# Editing a nanobody against a Macrococcus DUF4314 protein

The target, a DUF4314 domain-containing protein from Macrococcus: MMNMNRKRIEELKSEYPAGTFIVLNEMKGEPQMFSGLRGTVSKVDDLGQIHVNWENNSTLALNVDEDDFDVIGGVY

The starting nanobody: QVQLVESGGGLVQAGGSLRLSCAASGNISNVKVAGWYRQTPGSQRELVATITGRPFSSAGNTNYVDSVKGRFTISGDNAKNTVYLQMSSLKPEDTAVYYCNLLKLSAVTGEYYDYWGQGTQVTVSS

Co-folded model of the target and the binder:
Amino acid sequence: MMNMNRKRIEELKSEYPAGTFIVLNEMKGEPQMFSGLRGTVSKVDDLGQIHVNWENNSTLALNVDEDDFDVIGGVY
Amino acid sequence: QVQLVESGGGLVQAGGSLRLSCAASGNISNVKVAGWYRQTPGSQRELVATITGRPFSSAGNTNYVDSVKGRFTISGDNAKNTVYLQMSSLKPEDTAVYYCNLLKLSAVTGEYYDYWGQGTQVTVSS
């Protein structure tokens, strides 16, 4: 693993700590993964994949380079 | 900011229909997702339906969980700042408190915020 890739993974772990709330915009090729689906980050692994506990009980991970999603910053 | 008031719940016979309304007031600019959720005592709130793109418009993209697909329809009305859930072919297992949700992008912080209503009870008798 190059130092650049390791630094990027550590940045992702910092950006998406466990408990981060997210909303999916698009995950191509996965029909059960629709826009507006919410999840909670469980971890970022050593390959840079973001593991999520989704509302539809999926455990599919997010790839920040391929999947479109946003962080939910607050609840009122 | 944003206040959400659900209405339209009540007691209905199995096979019947109800229309839930979620009236939004306050600053509803930049709402990206509207949704309906439901909850029974002792369980987590579960997703029912979402509408994205333009949630208060007929042009929004709708999505449903499998258990309600074909029976429920989410829609929006921009003139009334209201999101609806039309429920038909109701079953006793649809009994729950139904919550409206909006996901809004804040122009001030650049972050998304969730807004929730207080809920409306739906009870489906057999």
């Amino acid at each position: 693993m190059m130092n650049m890739n390791r630094k990027r993974i550590e940045e992702l772990k910092s950006e998406y700590p466990a408990g981060t709330f997210i909303v999916l915009n698009e995950m191509k090729g996965e029909p059960q993964m629709f826009s507006g689906l919410r999840g909670t980050v469980s971890k970022v692994d050593d390959l840079g994949q973001i593991h999520v506990n989704w509302e539809n009980n999926s455990t599919l991970a997010l790839n920040v380079d391929e999947d479109d999603f946003d962080v939910i910053g607050g609840v009122y | 900011q944003v206040q959400l008031v659900e209405s339209g719940g009540g007691l209905v016979q199995a096979g019947g229909s109800l229309r839930l309304s979620c009236a939004a007031s306050g600053n509803i600019s930049n709402v990206k997702v509207a949704g309906w959720y439901r909850q029974t005592p002792g369980s987590q709130r579960e997703l029912v339906a979402t509408i994205t793109g333009r949630p208060f418009s007929s042009a929004g993209n709708t999505n449903y969980v499998d258990s309600v697909k074909g029976r429920f329809t989410i829609s929006g009305d921009n003139a009334k700042n209201t999101v609806y859930l039309q429920m038909s072919s109701l079953k006793p297992e649809d009994t729950a408190v139904y919550y409206c949700n909006l996901l809004k992008l804040s122009a001030v912080t650049g972050e998304y915020y969730d807004y929730w209503g207080q809920g409306t009870q739906v009870t489906v008798s057999s």

The target site combines strand residues (V23, N25, G36 to R38, D70 to I72) with loop residues (F34, S35, E55, G73 to Y76). Nanobody positions are numbered sequentially, without an antibody numbering scheme. Every structure and binding change here is computed, and none is measured.

Each trial edits the best design so far, called the parent. The first parent has no reliably modelled position on the target.

## Trial 1: L103->K

What happens when a leucine in the binder's CDR3 loop becomes a positively charged lysine?

Prediction: L103->K is expected to hurt. Neither version docks convincingly, so contacts cannot explain why. The parent stays.

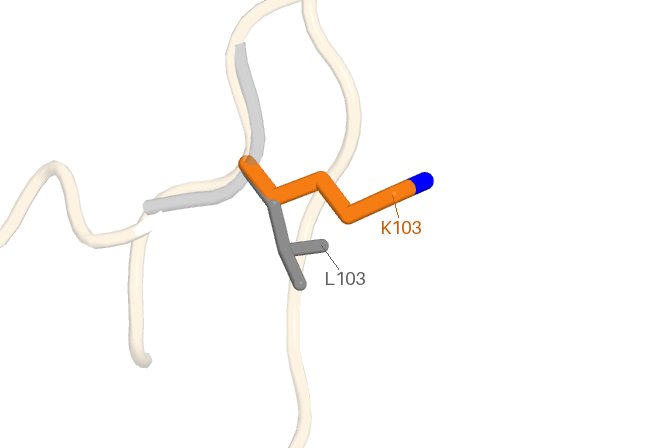
L103->K with the old binder overlaid on the new pose, using gray for the old side chain, orange for the new and blue for target residues, though none is near enough to draw here. Only one of the repeated predictions is pictured each time, with dashes for its possible hydrogen bonds; a bond that most other predictions lack is treated as absent in the text.

## Trial 2: Y112->F

Does the hydroxyl on this CDR3 tyrosine matter?

Prediction: Y112->F is expected to make little difference. Placement remains uncertain with either ring, and the edit is set aside.

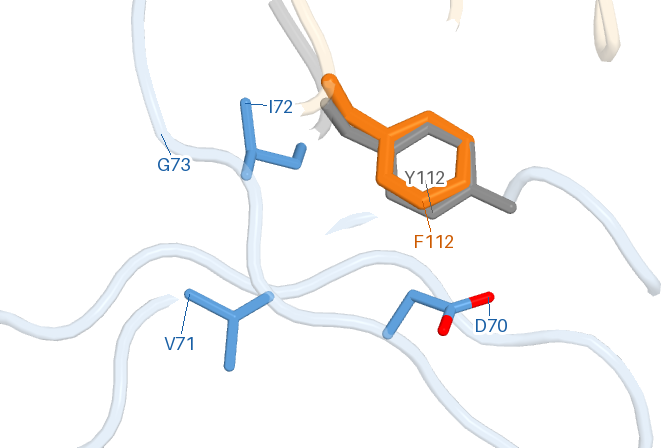
Y112->F beside target D70, V71, I72 and G73.

## Trial 3: T50->I and L103->F

How does the binder fare with isoleucine in CDR2 and an aromatic ring in CDR3?

Prediction: The pair is expected to hurt and is dropped. There is still no dependable pose to interpret, and the two effects cannot be separated.

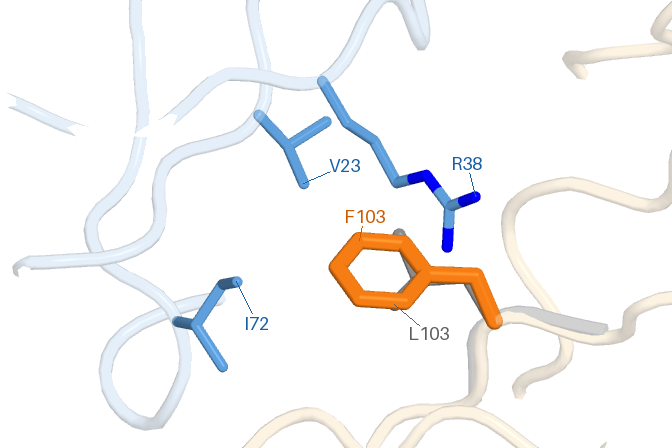
L103->F near target V23, R38 and I72, with the old binder overlaid on the new pose.

## Trial 4: V33->L

What does one extra carbon do at this CDR1 position?

Prediction: V33->L is expected to help, and it becomes the parent. The binder now settles into a defined position, with L33 grazing target V23, G36 and R38. Such light contact hardly explains the gain, though the longer side chain may help seat the surrounding loops.

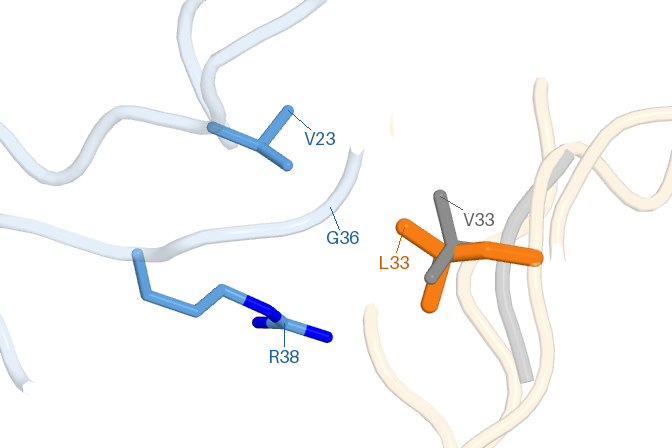
V33->L beside target V23, G36 and R38.

## Trial 5: L103->E and Y113->I

What comes of putting an acid and a branched aliphatic residue into CDR3?

Prediction: Together they are expected to hurt badly, and both are discarded. In the parent, L103 rests against target V23 and I72, while Y113 lies along G73, G74 and Y76. The variant has no trustworthy pose. A charge beside hydrophobic side chains is a plausible cause, but the missing ring could also contribute.

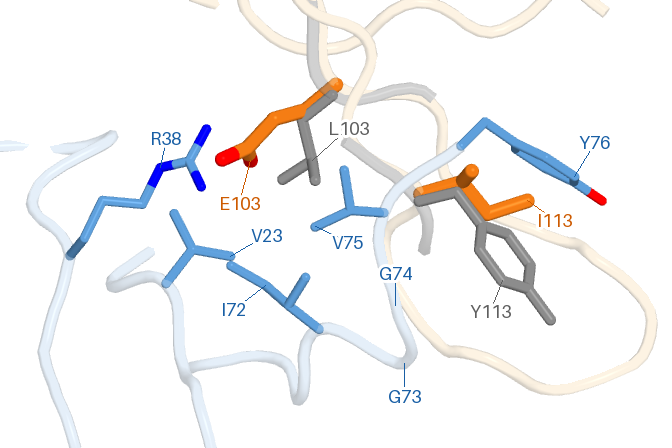
Y113->I and L103->E overlaid on the parent's pose, near target V23, R38, I72 and G73 to Y76.

## Trial 6: T50->V and E111->L

What if a polar residue in CDR2 and a charged one in CDR3 both turn hydrophobic?

Prediction: This pair is expected to help greatly and is carried forward. T50 already contacts target F34. Valine, similar in shape but with a methyl replacing the hydroxyl, meets both F34 and G36. E111 only brushes target G73, whereas L111 sits against it.

Glycine leaves its backbone accessible, and nonpolar side chains can cover it without the cost of burying a charge or hydroxyl. That may explain the gain, but neither edit can be credited alone.

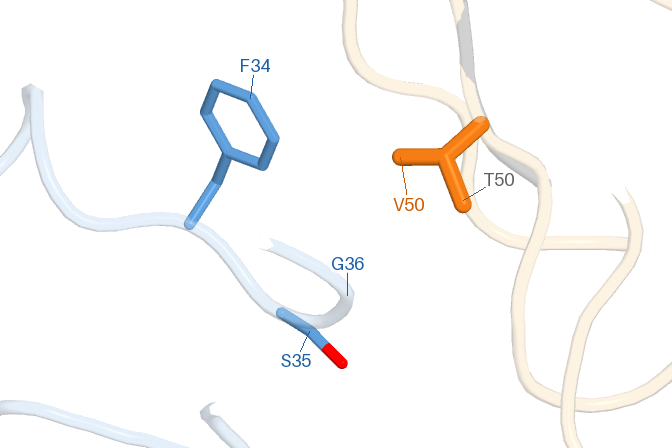
T50->V beside target F34, S35 and G36.

## Trial 7: K32->L, N101->W and Y115->R

How do a leucine in CDR1 and a tryptophan and arginine in CDR3 work together?

Prediction: The trio is expected to hurt severely, so the parent stands. Binder K32 normally leans on target V23, hydrogen-bonds to N25 and forms a salt bridge with D70. N101 hydrogen-bonds to target R38, and Y115 touches Y76.

The variant cannot be placed reliably. Leucine cannot reproduce lysine's polar bonds, and tryptophan is far bulkier than asparagine, but any of the edits could be responsible.

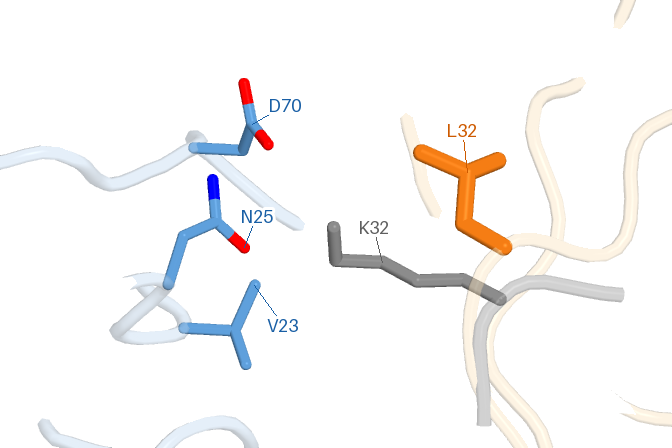
K32->L beside target V23, N25 and D70.

## Trial 8: V50->W

What does a large aromatic side chain do at this CDR2 position?

Prediction: V50->W is expected to hurt heavily and is rejected. Valine's contacts with target F34 and G36 give way to an uncertain pose. A spot that accommodates threonine or valine probably lacks room for an indole.

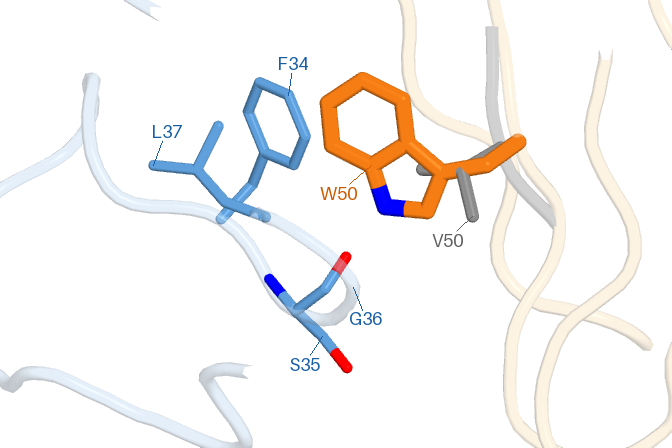
V50->W overlaid on the parent's pose, beside target F34, S35, G36 and L37.

## Trial 9: K32->L, L103->Y and D114->Q

What follows from removing charges in CDR1 and CDR3 while adding a tyrosine?

Prediction: These edits are expected to hurt a great deal, and none is kept. In the parent, binder D114 forms a salt bridge with target R38, touches V75 and makes backbone hydrogen bonds with G74 and Y76. The variant no longer docks with confidence.

The edits remove the charges facing target R38 and D70 and put a polar ring where leucine meets V23 and I72. Each is a plausible liability.

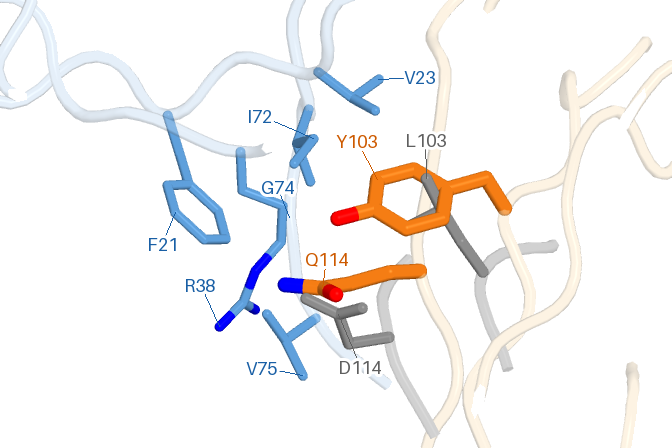
D114->Q and L103->Y near target F21, V23, R38, I72, G74 and V75.

## Trial 10: L33->P

How does CDR1 respond to a proline?

Prediction: L33->P is expected to hurt sharply, so leucine stays. Proline rests on target G36 but lacks leucine's light contacts with V23 and R38, and neighbouring binder K32 slips off V23. Proline restricts the backbone and has no amide hydrogen, so it may distort the loop that presents K32.

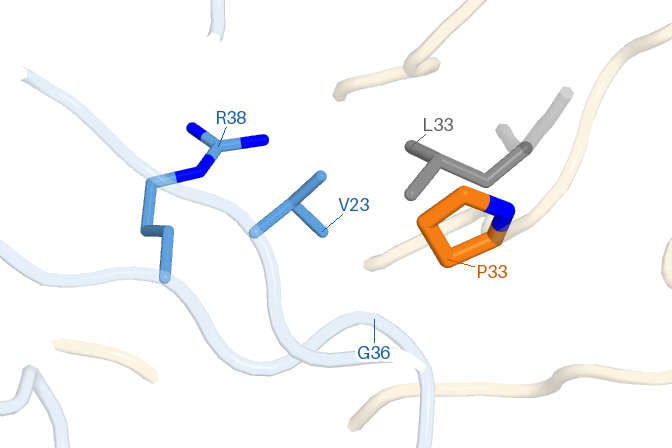
L33->P beside target V23, G36 and R38.

## Trial 11: T52->A

What happens when this CDR2 threonine is trimmed to alanine?

Prediction: The edit is expected to hurt and is dropped. Alanine still touches target S35 but cannot make threonine's hydrogen bond to it, a likely reason for the decline. Elsewhere, binder L33 settles against G36 while K32 loses contact with V23.

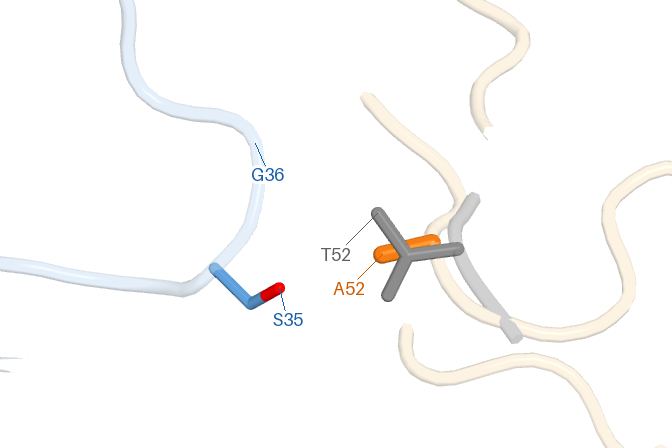
T52->A beside target S35 and G36.

## Trial 12: Y112->F

Does removing this CDR3 hydroxyl matter in the current parent?

Prediction: Y112->F is again expected to be about neutral, and tyrosine remains. Both residues lie against target D70 and form a backbone hydrogen bond with G73. Neither interaction appears to need the hydroxyl.

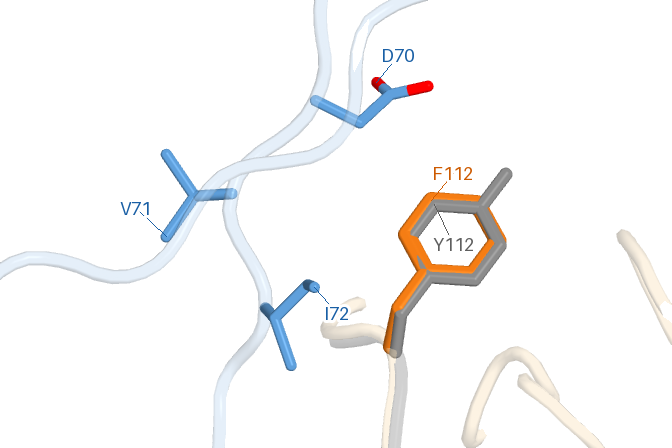
Y112->F beside target D70, V71 and I72.

## Trial 13: D114->L

What if this CDR3 aspartate becomes a hydrophobic residue of similar shape?

Prediction: D114->L is expected to hurt considerably and is rejected. Leucine keeps the backbone bonds to target G74 and Y76 and contacts F21, R38 and V75, but the salt bridge with R38 disappears. Binder K32 also loses its hold on V23, N25 and D70.

New contacts from binder L33, Y37 and W116 do not compensate. Charge pairing seems to be worth more here than extra packing.

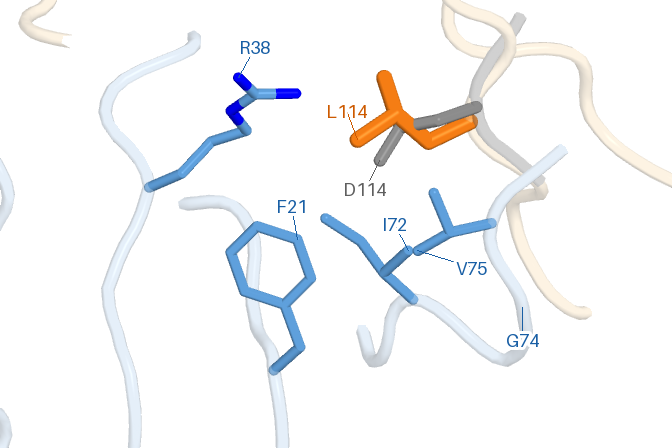
D114->L near target F21, R38, I72, G74 and V75.

## Trial 14: L103->T

How does a smaller, polar residue fare at this CDR3 position?

Prediction: On its own, L103->T is expected to hurt badly, leaving the parent unchanged. Leucine meets target V23 and I72, while the threonine variant has no dependable pose. Every design that replaces L103 fares worse, suggesting that both its shape and its hydrophobicity matter, although only lysine and threonine are tested alone.

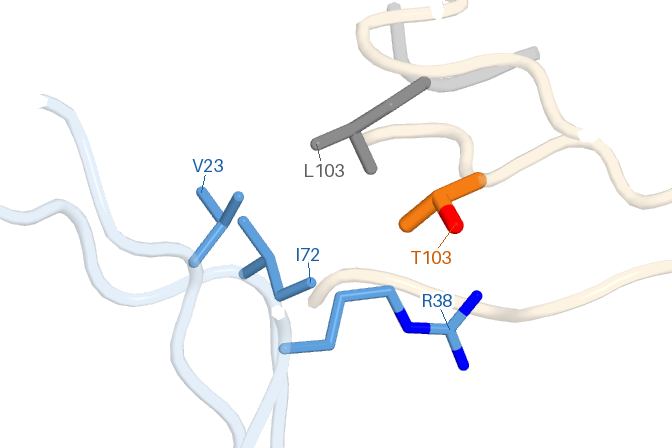
L103->T near target V23, R38 and I72.

## Trial 15: R54->K, L105->Y and S106->D

What comes of swapping basic residues in CDR2 while adding a ring and an acid to CDR3?

Prediction: The combination is expected to help and becomes the parent. Binder positions 54 and 105 make no lasting target contact before or after. S106 only skims target Y76, whereas D106 hydrogen-bonds to it. A carboxylate is a good acceptor for a tyrosine hydroxyl, so this bond may contribute, but no variant isolates it.

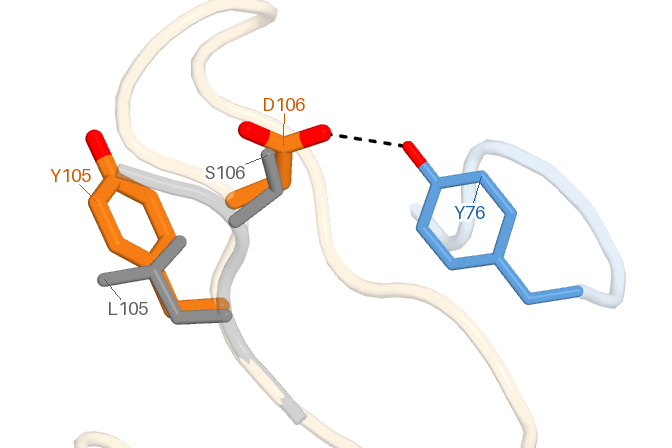
S106->D and L105->Y near target Y76.

## Trial 16: Y113->R

What does arginine do in place of this CDR3 tyrosine?

Prediction: Y113->R is expected to leave binding about the same and is not adopted. Tyrosine's contacts with target G73, G74 and Y76 vanish, and arginine makes no persistent replacements. Binder Y37 and D106 lose their hydrogen bonds to R38 and Y76, and L103 leaves V23, while Y112 gains contact with I72. These changes do not explain the neutral outcome.

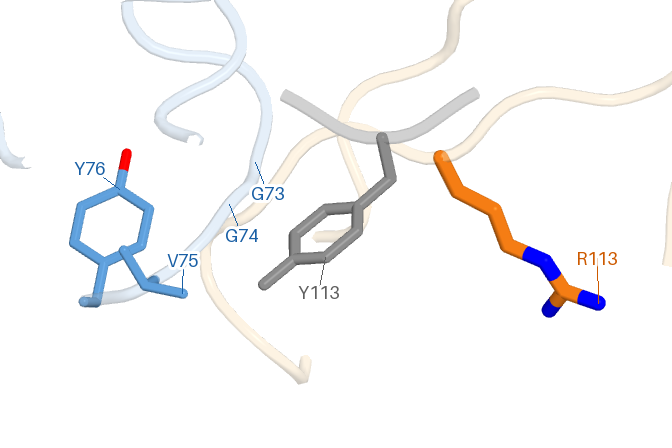
Y113->R near target G73, G74, V75 and Y76.

## The resulting design

The best design overall comes from trial 15: QVQLVESGGGLVQAGGSLRLSCAASGNISNVKLAGWYRQTPGSQRELVAVITGKPFSSAGNTNYVDSVKGRFTISGDNAKNTVYLQMSSLKPEDTAVYYCNLLKYDAVTGLYYDYWGQGTQVTVSS

It carries V33->L, T50->V, R54->K, L105->Y, S106->D and E111->L. It is predicted to bind far better than the start, with moderate confidence in the modelled interface.

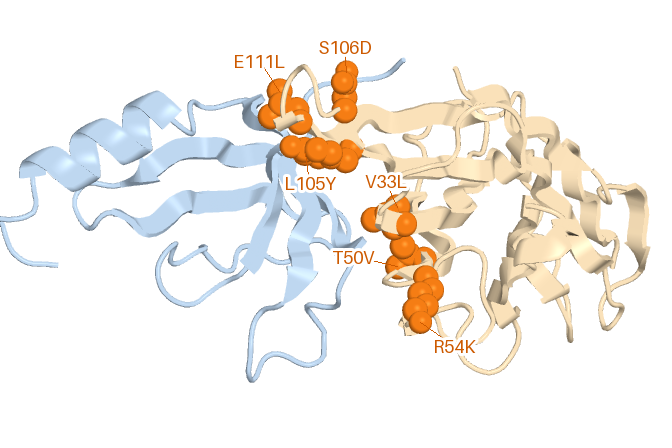
The final complex, with the target pale blue, the binder pale orange and side chains that differ from the start as orange spheres.

## What this target wants from a binder

The predictions favor hydrophobic side chains of moderate size: binder L103 against target V23 and I72, V50 against F34 and G36, and L111 against V71 and G73, the last two supported as a pair. Leucine is also preferred at binder position 33. Framework L47 and N63 help cover target F34.

Around these, the predictions favor matched polar partners. Binder D114 pairs with target R38, which also hydrogen-bonds to N101 and framework Y37, and Y37 bonds to E55 as well. Binder T52 supplies a hydroxyl for target S35, and D106 bonds to Y76. Binder K32 meets target D70 and N25, though it is never edited alone.

Binder 112 to 115 runs along the target's C-terminal stretch, held partly by backbone hydrogen bonds. There is some freedom here, since phenylalanine at 112 and arginine at 113 are each about neutral.

The predictions argue against replacing L103, placing tryptophan at 50 or proline at 33, and giving up the hydroxyl at 52 or the negative charge at 114.